# Engineering a nanobody against a Clostridium PqqD family protein

The target was a PqqD family protein from Clostridium: MKLKKKNINYLDYVPVRNPKFTWESIENDIVVVEVIRTGIFDKIAQKIFKVPRKSEIKLDQHGSFVWNCIDDIKNIGEIAETVKKNFDDDDKVFYQRLIKFFEILKNNKFVIYKDLNK

The starting nanobody, numbered sequentially along its chain, was: DVQLVESGGGLVQPGGSLRLSCVASGFNFSDYDMGWVRQAPGKGLEWVSYIIGYWILIYADSVEGRFAISRDNAKNTLYLQMNRLKPEDTAVYYCAKEYGGADDEEALLKNIAGQGTQVTVSS

This is the structural model for those sequences.
């Protein structure tokens, strides 16, 4: 009974790139995401989320590979299976880092998650 | 004990390049956000670049497009590739363990432990 409550799994979320942020691939398939920075609400969010004031963020080779696998269809677990052999980490470390990566992207609104009930 | 040992600084002409290294020990390097801060002569500490969430790279506006941060977790080493250097990049560069907030010099100070490496950009 209690284990059913813990079966709500972060890997079941389906990420969608937030269309409010433009992004582009630069050389070597590296992704840059533009951050709109203005106004007092943006400054408050920067302090709460510990993201510095910036006009853009860059994803490294690993983050860019994951970002480019977002297709509005695969959940995070399916993305993990698609990408994990390109990473040198053992599976437990890889999944922990992938979840943290998506948590940061979600908390900063660079991605959104689909409603799992739809 | 946390140890951060910076190297790779030197004297270079404007437009030149340098690659800084920071070898870390005394903590589990791969578990921490890591970054570079610098202190120009007569100035306070300012952040330069961080790797956060393992795969997200952030840069101060003054260095974006010119500097590239990277890490090698197997070697416990953080790197900063600096290209198109300008005289205003002259500073002591420190490796920082953990991101502590860009506007708080006290937080930046807590996150450095090394002696830094001097970068001088001059004709």
């Amino acid at each position: 009974m209690k284990l059913k409550k813990k079966n709500i799994n972060y890997l079941d979320y389906v990420p969608v790139r937030n269309p409010k942020f433009t992004w582009e691939s630069i050389e070597n398939d590296i992704v840059v995401v533009e951050v709109i920075r203005t106004g007092i609400f943006d400054k408050i969010a920067q302090k709460i989320f510990k993201v510095p004031r910036k006009s853009e963020i860059k994803l490294d080779q690993h983050g860019s590979f994951v970002w480019n696998c977002i297709d509005d269809i695969k959940n995070i677990g399916e993305i993990a299976e698609t990408v994990k052999k390109n990473f040198d980490d053992d599976d437990k470390v890889f999944y922990q880092r992938l979840i943290k990566f998506f948590e940061i992207l979600k908390n900063n609104k660079f991605v959104i998650y689909k409603d799992l009930n739809k | 004990d946390v140890q951060l040992v910076e190297s790779g600084g030197g004297l270079v002409q404007p437009g030149g390049s340098l690659r800084l290294s920071c070898v870390a020990s005394g903590f589990n390097f791969s578990d921490y956000d890591m970054g570079w801060v610098r202190q120009a002569p007569g100035k306070g500490l300012e952040w330069v670049s961080y790797i956060i969430g393992y795969w997200i790279l952030i840069y101060a506006d003054s260095v974006e497009g010119r500097f590239a941060i990277s890490r090698d977790n197997a070697k416990n080493t953080l790197y900063l590739q600096m290209n198109r250097l300008k005289p205003e990049d002259t500073a002591v560069y420190y490796c920082a363990k953990e991101y502590g907030g860009a506007d708080d010099e006290e937080a930046l100070l807590k996150n450095i432990a090394g002696q830094g490496t001097q970068v001088t950009v001059s004709s």

All structures and outcomes here were predicted by computation, and no binding was measured.

## Trial 1: Ser30Glu

The replacement Ser30Glu left predicted affinity essentially unchanged. The binder's serine had only grazed Arg97, on a target helix, whereas glutamate formed a salt bridge with it. The attraction may have been offset by the cost of stripping water from two charges. The starting design remained the template, the best design so far and the basis for the next trial.

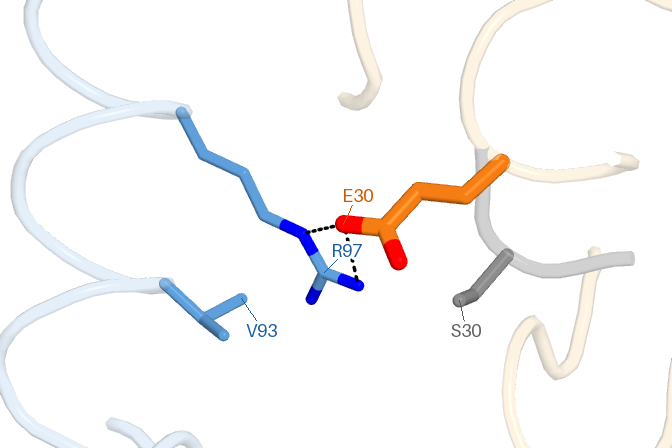
Ser30Glu beside target Val93 and Arg97, with the old side chain in gray, the new one in orange and target residues in blue. Only one of the repeated predictions is pictured each time, with dashes for its possible hydrogen bonds; the text goes by what most predictions agree on, which may be fewer bonds.

## Trial 2: Leu57Tyr

Leu57Tyr was expected to give a weaker binder and was not kept. Both leucine and tyrosine made a backbone hydrogen bond with Lys58, on a target strand, and lay against target Lys58 and Asp60. These unchanged contacts did not explain the loss.

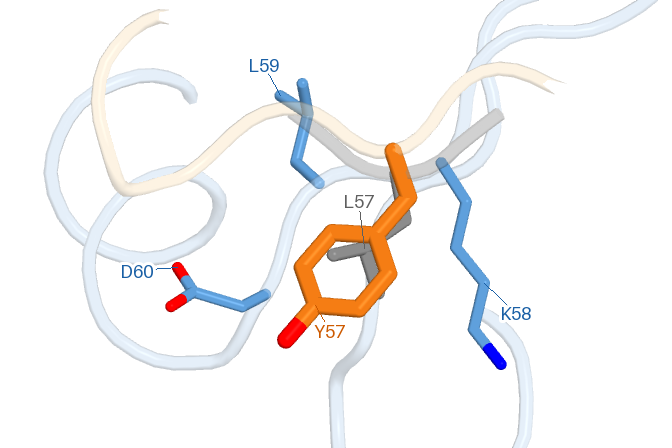
Leu57Tyr beside target Lys58, Leu59 and Asp60.

## Trial 3: Ile52Leu and Ile56Met

Together, Ile52Leu and Ile56Met were level with the template by the score. Binder Leu52 reached target Ile104, where isoleucine had lacked a consistent partner. Binder Met56 kept target Ile57, Leu59 and Ile104 as neighbors but exchanged Phe101 for Leu105 and Phe110.

Elsewhere, binder Tyr50 met target Pro52 and binder Asp61 formed a salt bridge with target Lys54, while binder Leu57 lost its packing against target Lys58. The hydrophobic patch seemed to tolerate other aliphatic shapes without net benefit, and the template was retained.

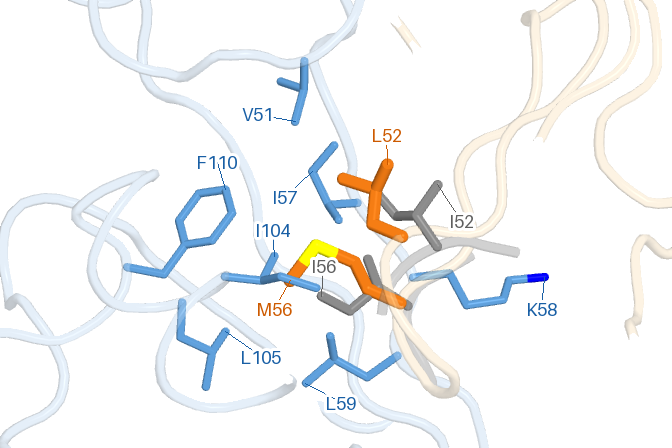
Ile52Leu and Ile56Met among target Val51, Ile57, Leu59, Ile104, Leu105 and Phe110.

## Trial 4: Leu57Tyr and Tyr59Phe

Combining Leu57Tyr with Tyr59Phe lowered predicted affinity, and neither was kept. Binder Tyr57 again preserved the contacts of leucine, but Phe59 lost the hydrogen bond that the Tyr59 backbone had made to target Lys54. Binder Tyr54 and Ile56 also parted from target Lys100 and Ile57, respectively, although binder Ile52 gained target Ile104. Because Leu57Tyr was unfavorable alone, the effect of Tyr59Phe remained uncertain.

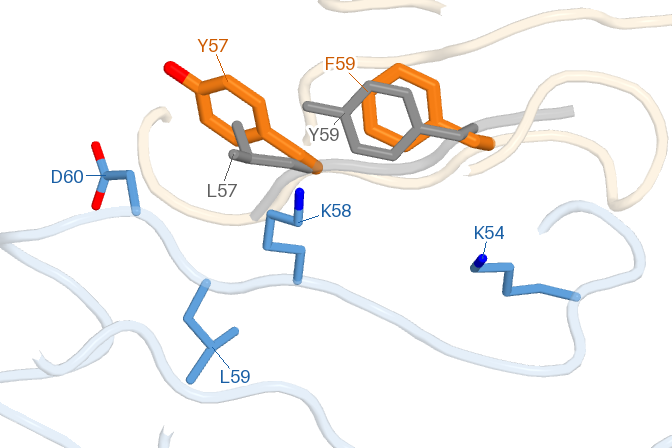
Leu57Tyr and Tyr59Phe with target Lys54, Lys58, Leu59 and Asp60.

## Trial 5: Gly100His

Gly100His made no appreciable difference to predicted affinity. Neither residue engaged the target consistently, which probably accounted for the indifference. Neighboring binder Tyr99 gained a hydrogen bond to the backbone of target Lys50, without evident benefit. The template stayed as it was.

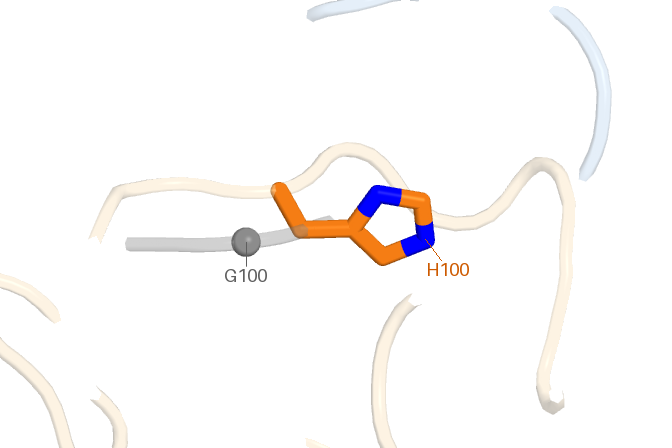
Gly100His, with no target residue near enough to be drawn.

## Trial 6: Tyr99Leu

The Tyr99Leu variant was superior by the score and became the template. The binder's tyrosine had rested against target Lys50 and Pro52, while leucine rested against Val51 instead. A compact aliphatic side chain may have matched this nonpolar neighbor better, at least in this version of the binder.

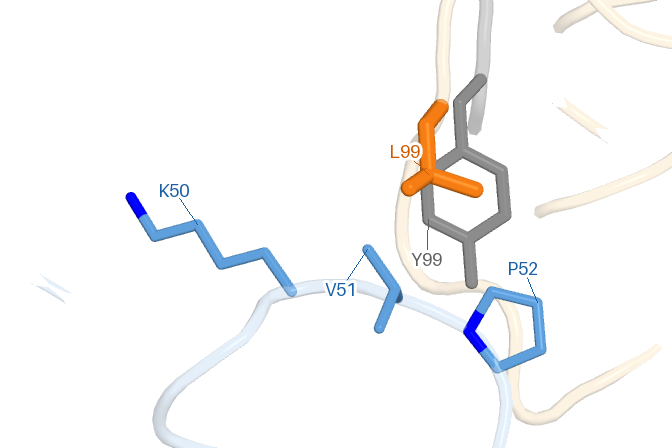
Tyr99Leu near target Lys50, Val51 and Pro52.

## Trial 7: Trp55Val and Gly100Gln

With Trp55Val and Gly100Gln, predicted affinity was far lower, and the pair was discarded. Binder Trp55 had made a backbone hydrogen bond with target Asp60 and nestled among Asp60, His62, Gly63, Phe87, Arg97, Leu98 and Phe101. Binder Gly100 had merely brushed target Lys50.

The variant could not be placed reliably, so its contacts were unknown. Valine was probably too small to fill the tryptophan's pocket, although this trial did not separate the two replacements.

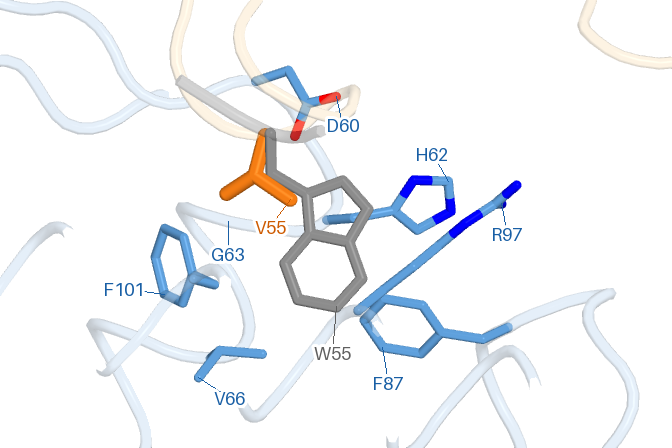
Trp55Val, overlaid on the template's pose, among target Asp60, His62, Gly63, Val66, Phe87, Arg97 and Phe101.

## Trial 8: Trp55Arg

Trp55Arg alone was expected to give a much weaker binder and was rejected. Again no dependable binding arrangement emerged. Arginine is long, but it lacks the broad indole ring and would bring a positive charge toward target Phe87, Leu98 and Phe101. Taken with the valine result, this suggested that the pocket required both bulk and nonpolar surface.

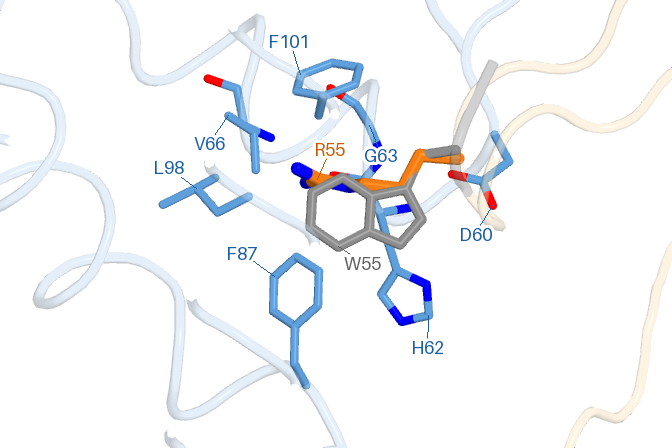
Trp55Arg, overlaid on the template's pose, among target Asp60, His62, Gly63, Val66, Phe87, Leu98 and Phe101.

## Trial 9: Tyr54Asp and Leu99Tyr

Tyr54Asp, accompanied by the reversion Leu99Tyr, gave higher predicted affinity, and both entered the template. Binder Tyr54 had leaned on the helical target residues Arg97 and Lys100. Aspartate still lay against Arg97 and formed salt bridges with both. The backbone of binder Ser30 also gained a hydrogen bond to target Lys100, and binder Ile52 met target Ile104.

Restoring Tyr99 gave up the contact with target Val51 and supplied no lasting substitute. Charge complementarity at position 54 was therefore the likelier source of the gain, though it was not tested alone.

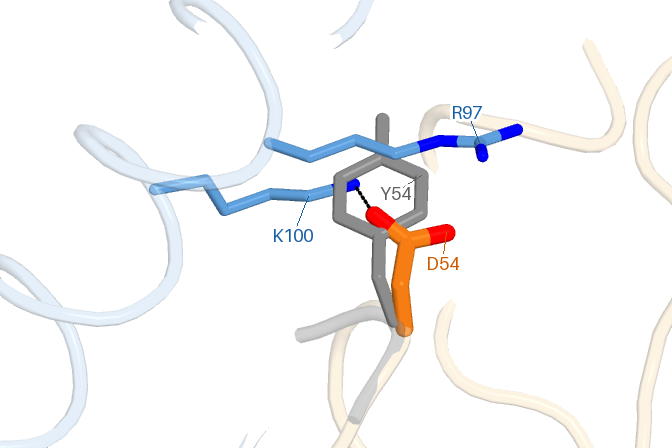
Tyr54Asp beside target Arg97 and Lys100.

## Trial 10: Asp54Tyr and Leu108Ile

The design carrying Asp54Tyr and Leu108Ile was inferior by the score and was set aside. Tyrosine touched target Arg97 and Lys100 but could not form salt bridges with them. The hydrogen bond from binder Ser30 to target Lys100 disappeared, as did a salt bridge from binder Glu64 to target Lys58. Binder position 108 had no regular target partner in either form, which pointed to the missing aspartate as the probable cause.

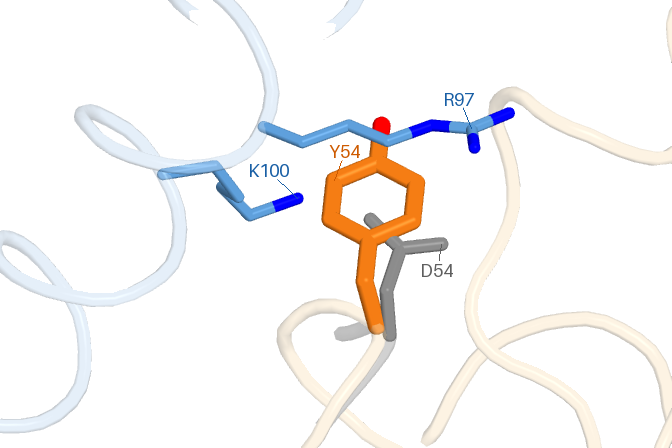
Asp54Tyr beside target Arg97 and Lys100.

## Trial 11: Ile52Trp

Ile52Trp sharply lowered predicted affinity, so the template kept isoleucine. That binder residue had sat against target Ile104, whereas the variant yielded no trustworthy model of the complex. Since leucine had been tolerated here in trial 3, the likely difficulty was the much greater size of tryptophan.

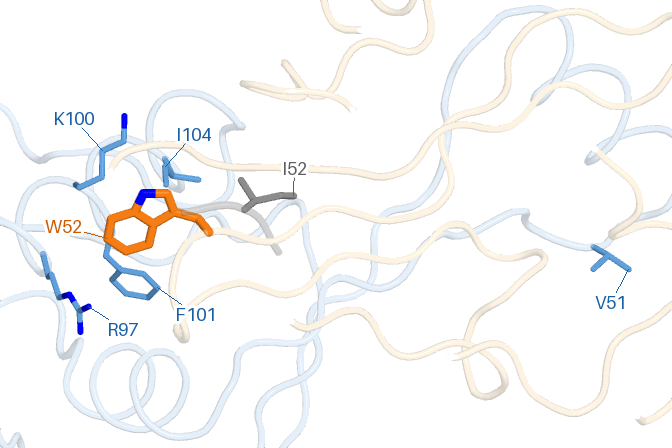
Ile52Trp with target Val51, Arg97, Lys100, Phe101 and Ile104.

## Trial 12: Ile58Asn and Ala102Gly

The replacements Ile58Asn and Ala102Gly were expected to weaken binding and were dropped. Binder Ile58 had made a hydrophobic contact with Ile57 on the target strand, but the polar asparagine only skimmed target Lys54 and Glu56. Binder Gly102 came into marginal contact with target Pro52, and binder Asp54 lost its salt bridge to target Lys100. Lost nonpolar packing was a plausible cause, though the flexibility of glycine could also have contributed.

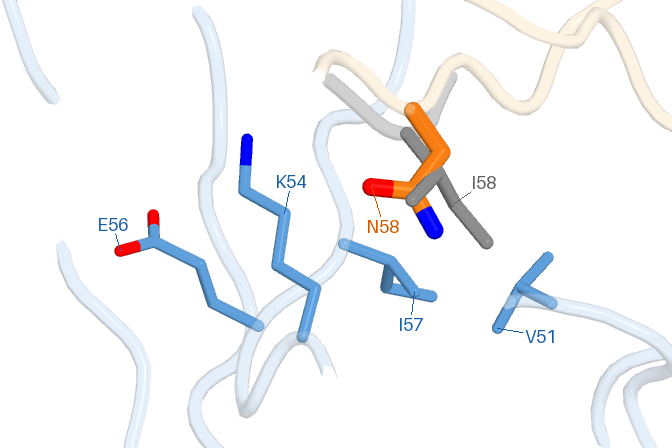
Ile58Asn near target Val51, Lys54, Glu56 and Ile57.

## Trial 13: Ile56Pro

Ile56Pro proved far inferior by the score and was not adopted. Binder Ile56 had fitted between target Ile57 and Leu59 on the strand and Phe101 and Ile104 on the helix. The variant's position on the target was too uncertain to interpret. Proline probably filled this groove poorly, and its constrained backbone may have disturbed the flanking hydrogen bonds made by binder Trp55 and Leu57.

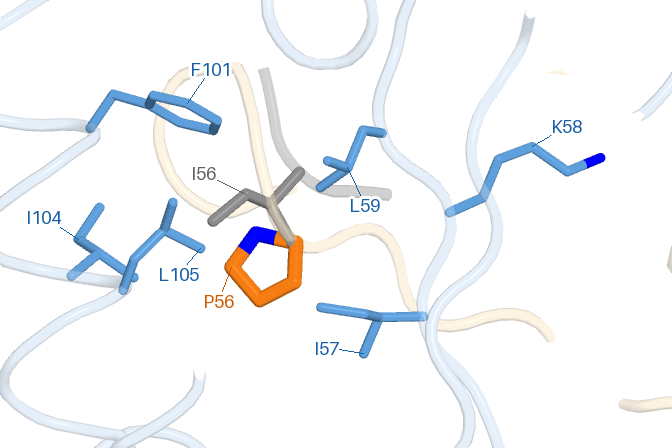
Ile56Pro, overlaid on the template's pose, among target Ile57, Lys58, Leu59, Phe101, Ile104 and Leu105.

## Trial 14: Leu57Val and Asp103Glu

After Leu57Val and Asp103Glu, predicted affinity was lower, and the template stood. Binder Val57 kept the backbone hydrogen bond and packing with target Lys58 but no longer reached Asp60. Unlike the aspartate before it, binder Glu103 engaged the target, touching Pro52 and hydrogen bonding to the Arg53 backbone. Shortening residue 57 may have outweighed these additions, but the two effects were not separated.

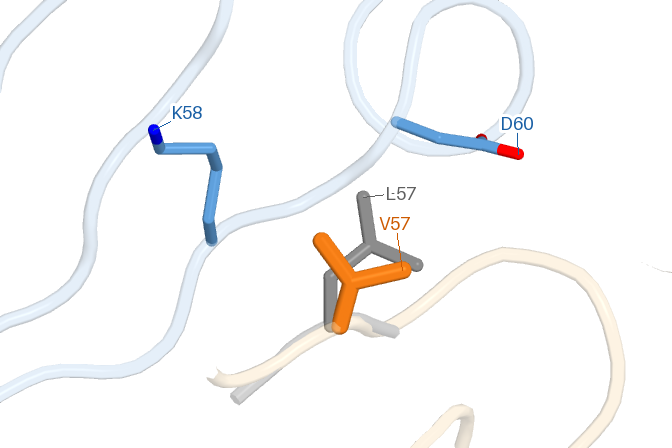
Leu57Val beside target Lys58 and Asp60.

## Trial 15: Asp54Tyr and Ile58Met

Pairing Asp54Tyr with Ile58Met produced a design expected to be a weaker binder, which was not kept. Binder Met58 preserved the contact with target Ile57. Tyr54, however, forfeited the salt bridges to target Arg97 and Lys100, and binder Ser30 again lost its hydrogen bond. The resemblance to trial 10, despite a different companion replacement, strengthened the case for aspartate.

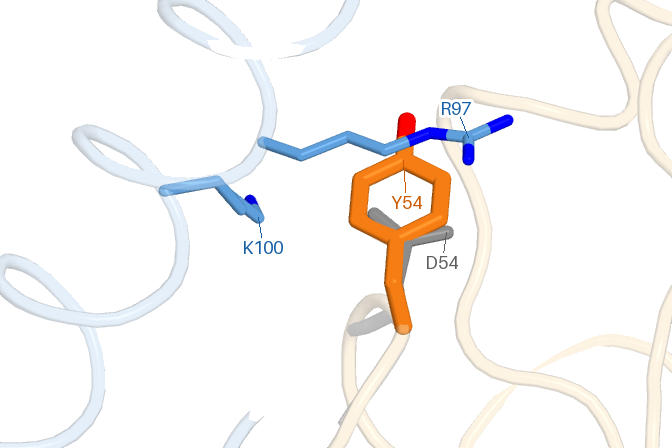
Asp54Tyr with target Arg97 and Lys100.

## The final design

The best design overall came from trial 9: DVQLVESGGGLVQPGGSLRLSCVASGFNFSDYDMGWVRQAPGKGLEWVSYIIGDWILIYADSVEGRFAISRDNAKNTLYLQMNRLKPEDTAVYYCAKEYGGADDEEALLKNIAGQGTQVTVSS

Because position 99 had returned to tyrosine, it differed from the start only by Tyr54Asp. It was superior to the start by the score, a comparison that isolated the benefit of that replacement. Its interface was predicted with moderate confidence.

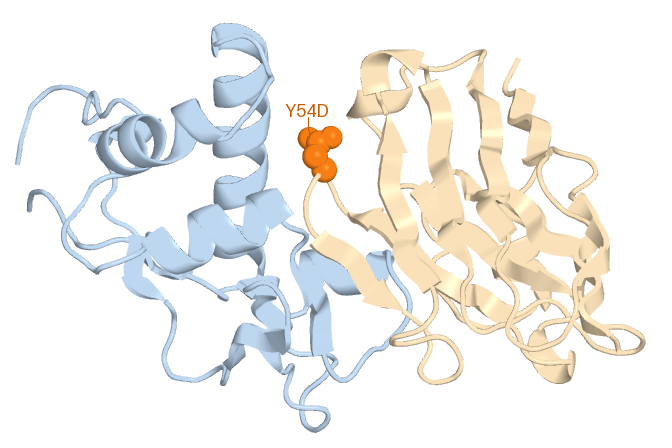
The final complex, with the target in pale blue, the binder in pale orange and the side chain differing from the start as orange spheres.

## What the target wants from a binder

The predictions favored an interface carried by binder residues 54 to 58. Position 54 benefited from aspartate facing target Arg97 and Lys100. Position 55 called for the large aromatic ring of tryptophan, and position 56 for an aliphatic side chain between the target's strand and helix. Leucine was preferred at 57, where the backbone paired with target Lys58, and isoleucine at 58, although alternatives there were tested only in pairs. Nearby, position 52 suited a medium-sized aliphatic residue. Leucine helped at 99 but was never tried alongside Asp54.

The changes most clearly to avoid were a small or charged residue at 55, proline at 56 and tryptophan at 52. Extra polar contacts outside this core, such as the salt bridge from binder Glu30, did not by themselves ensure higher predicted affinity.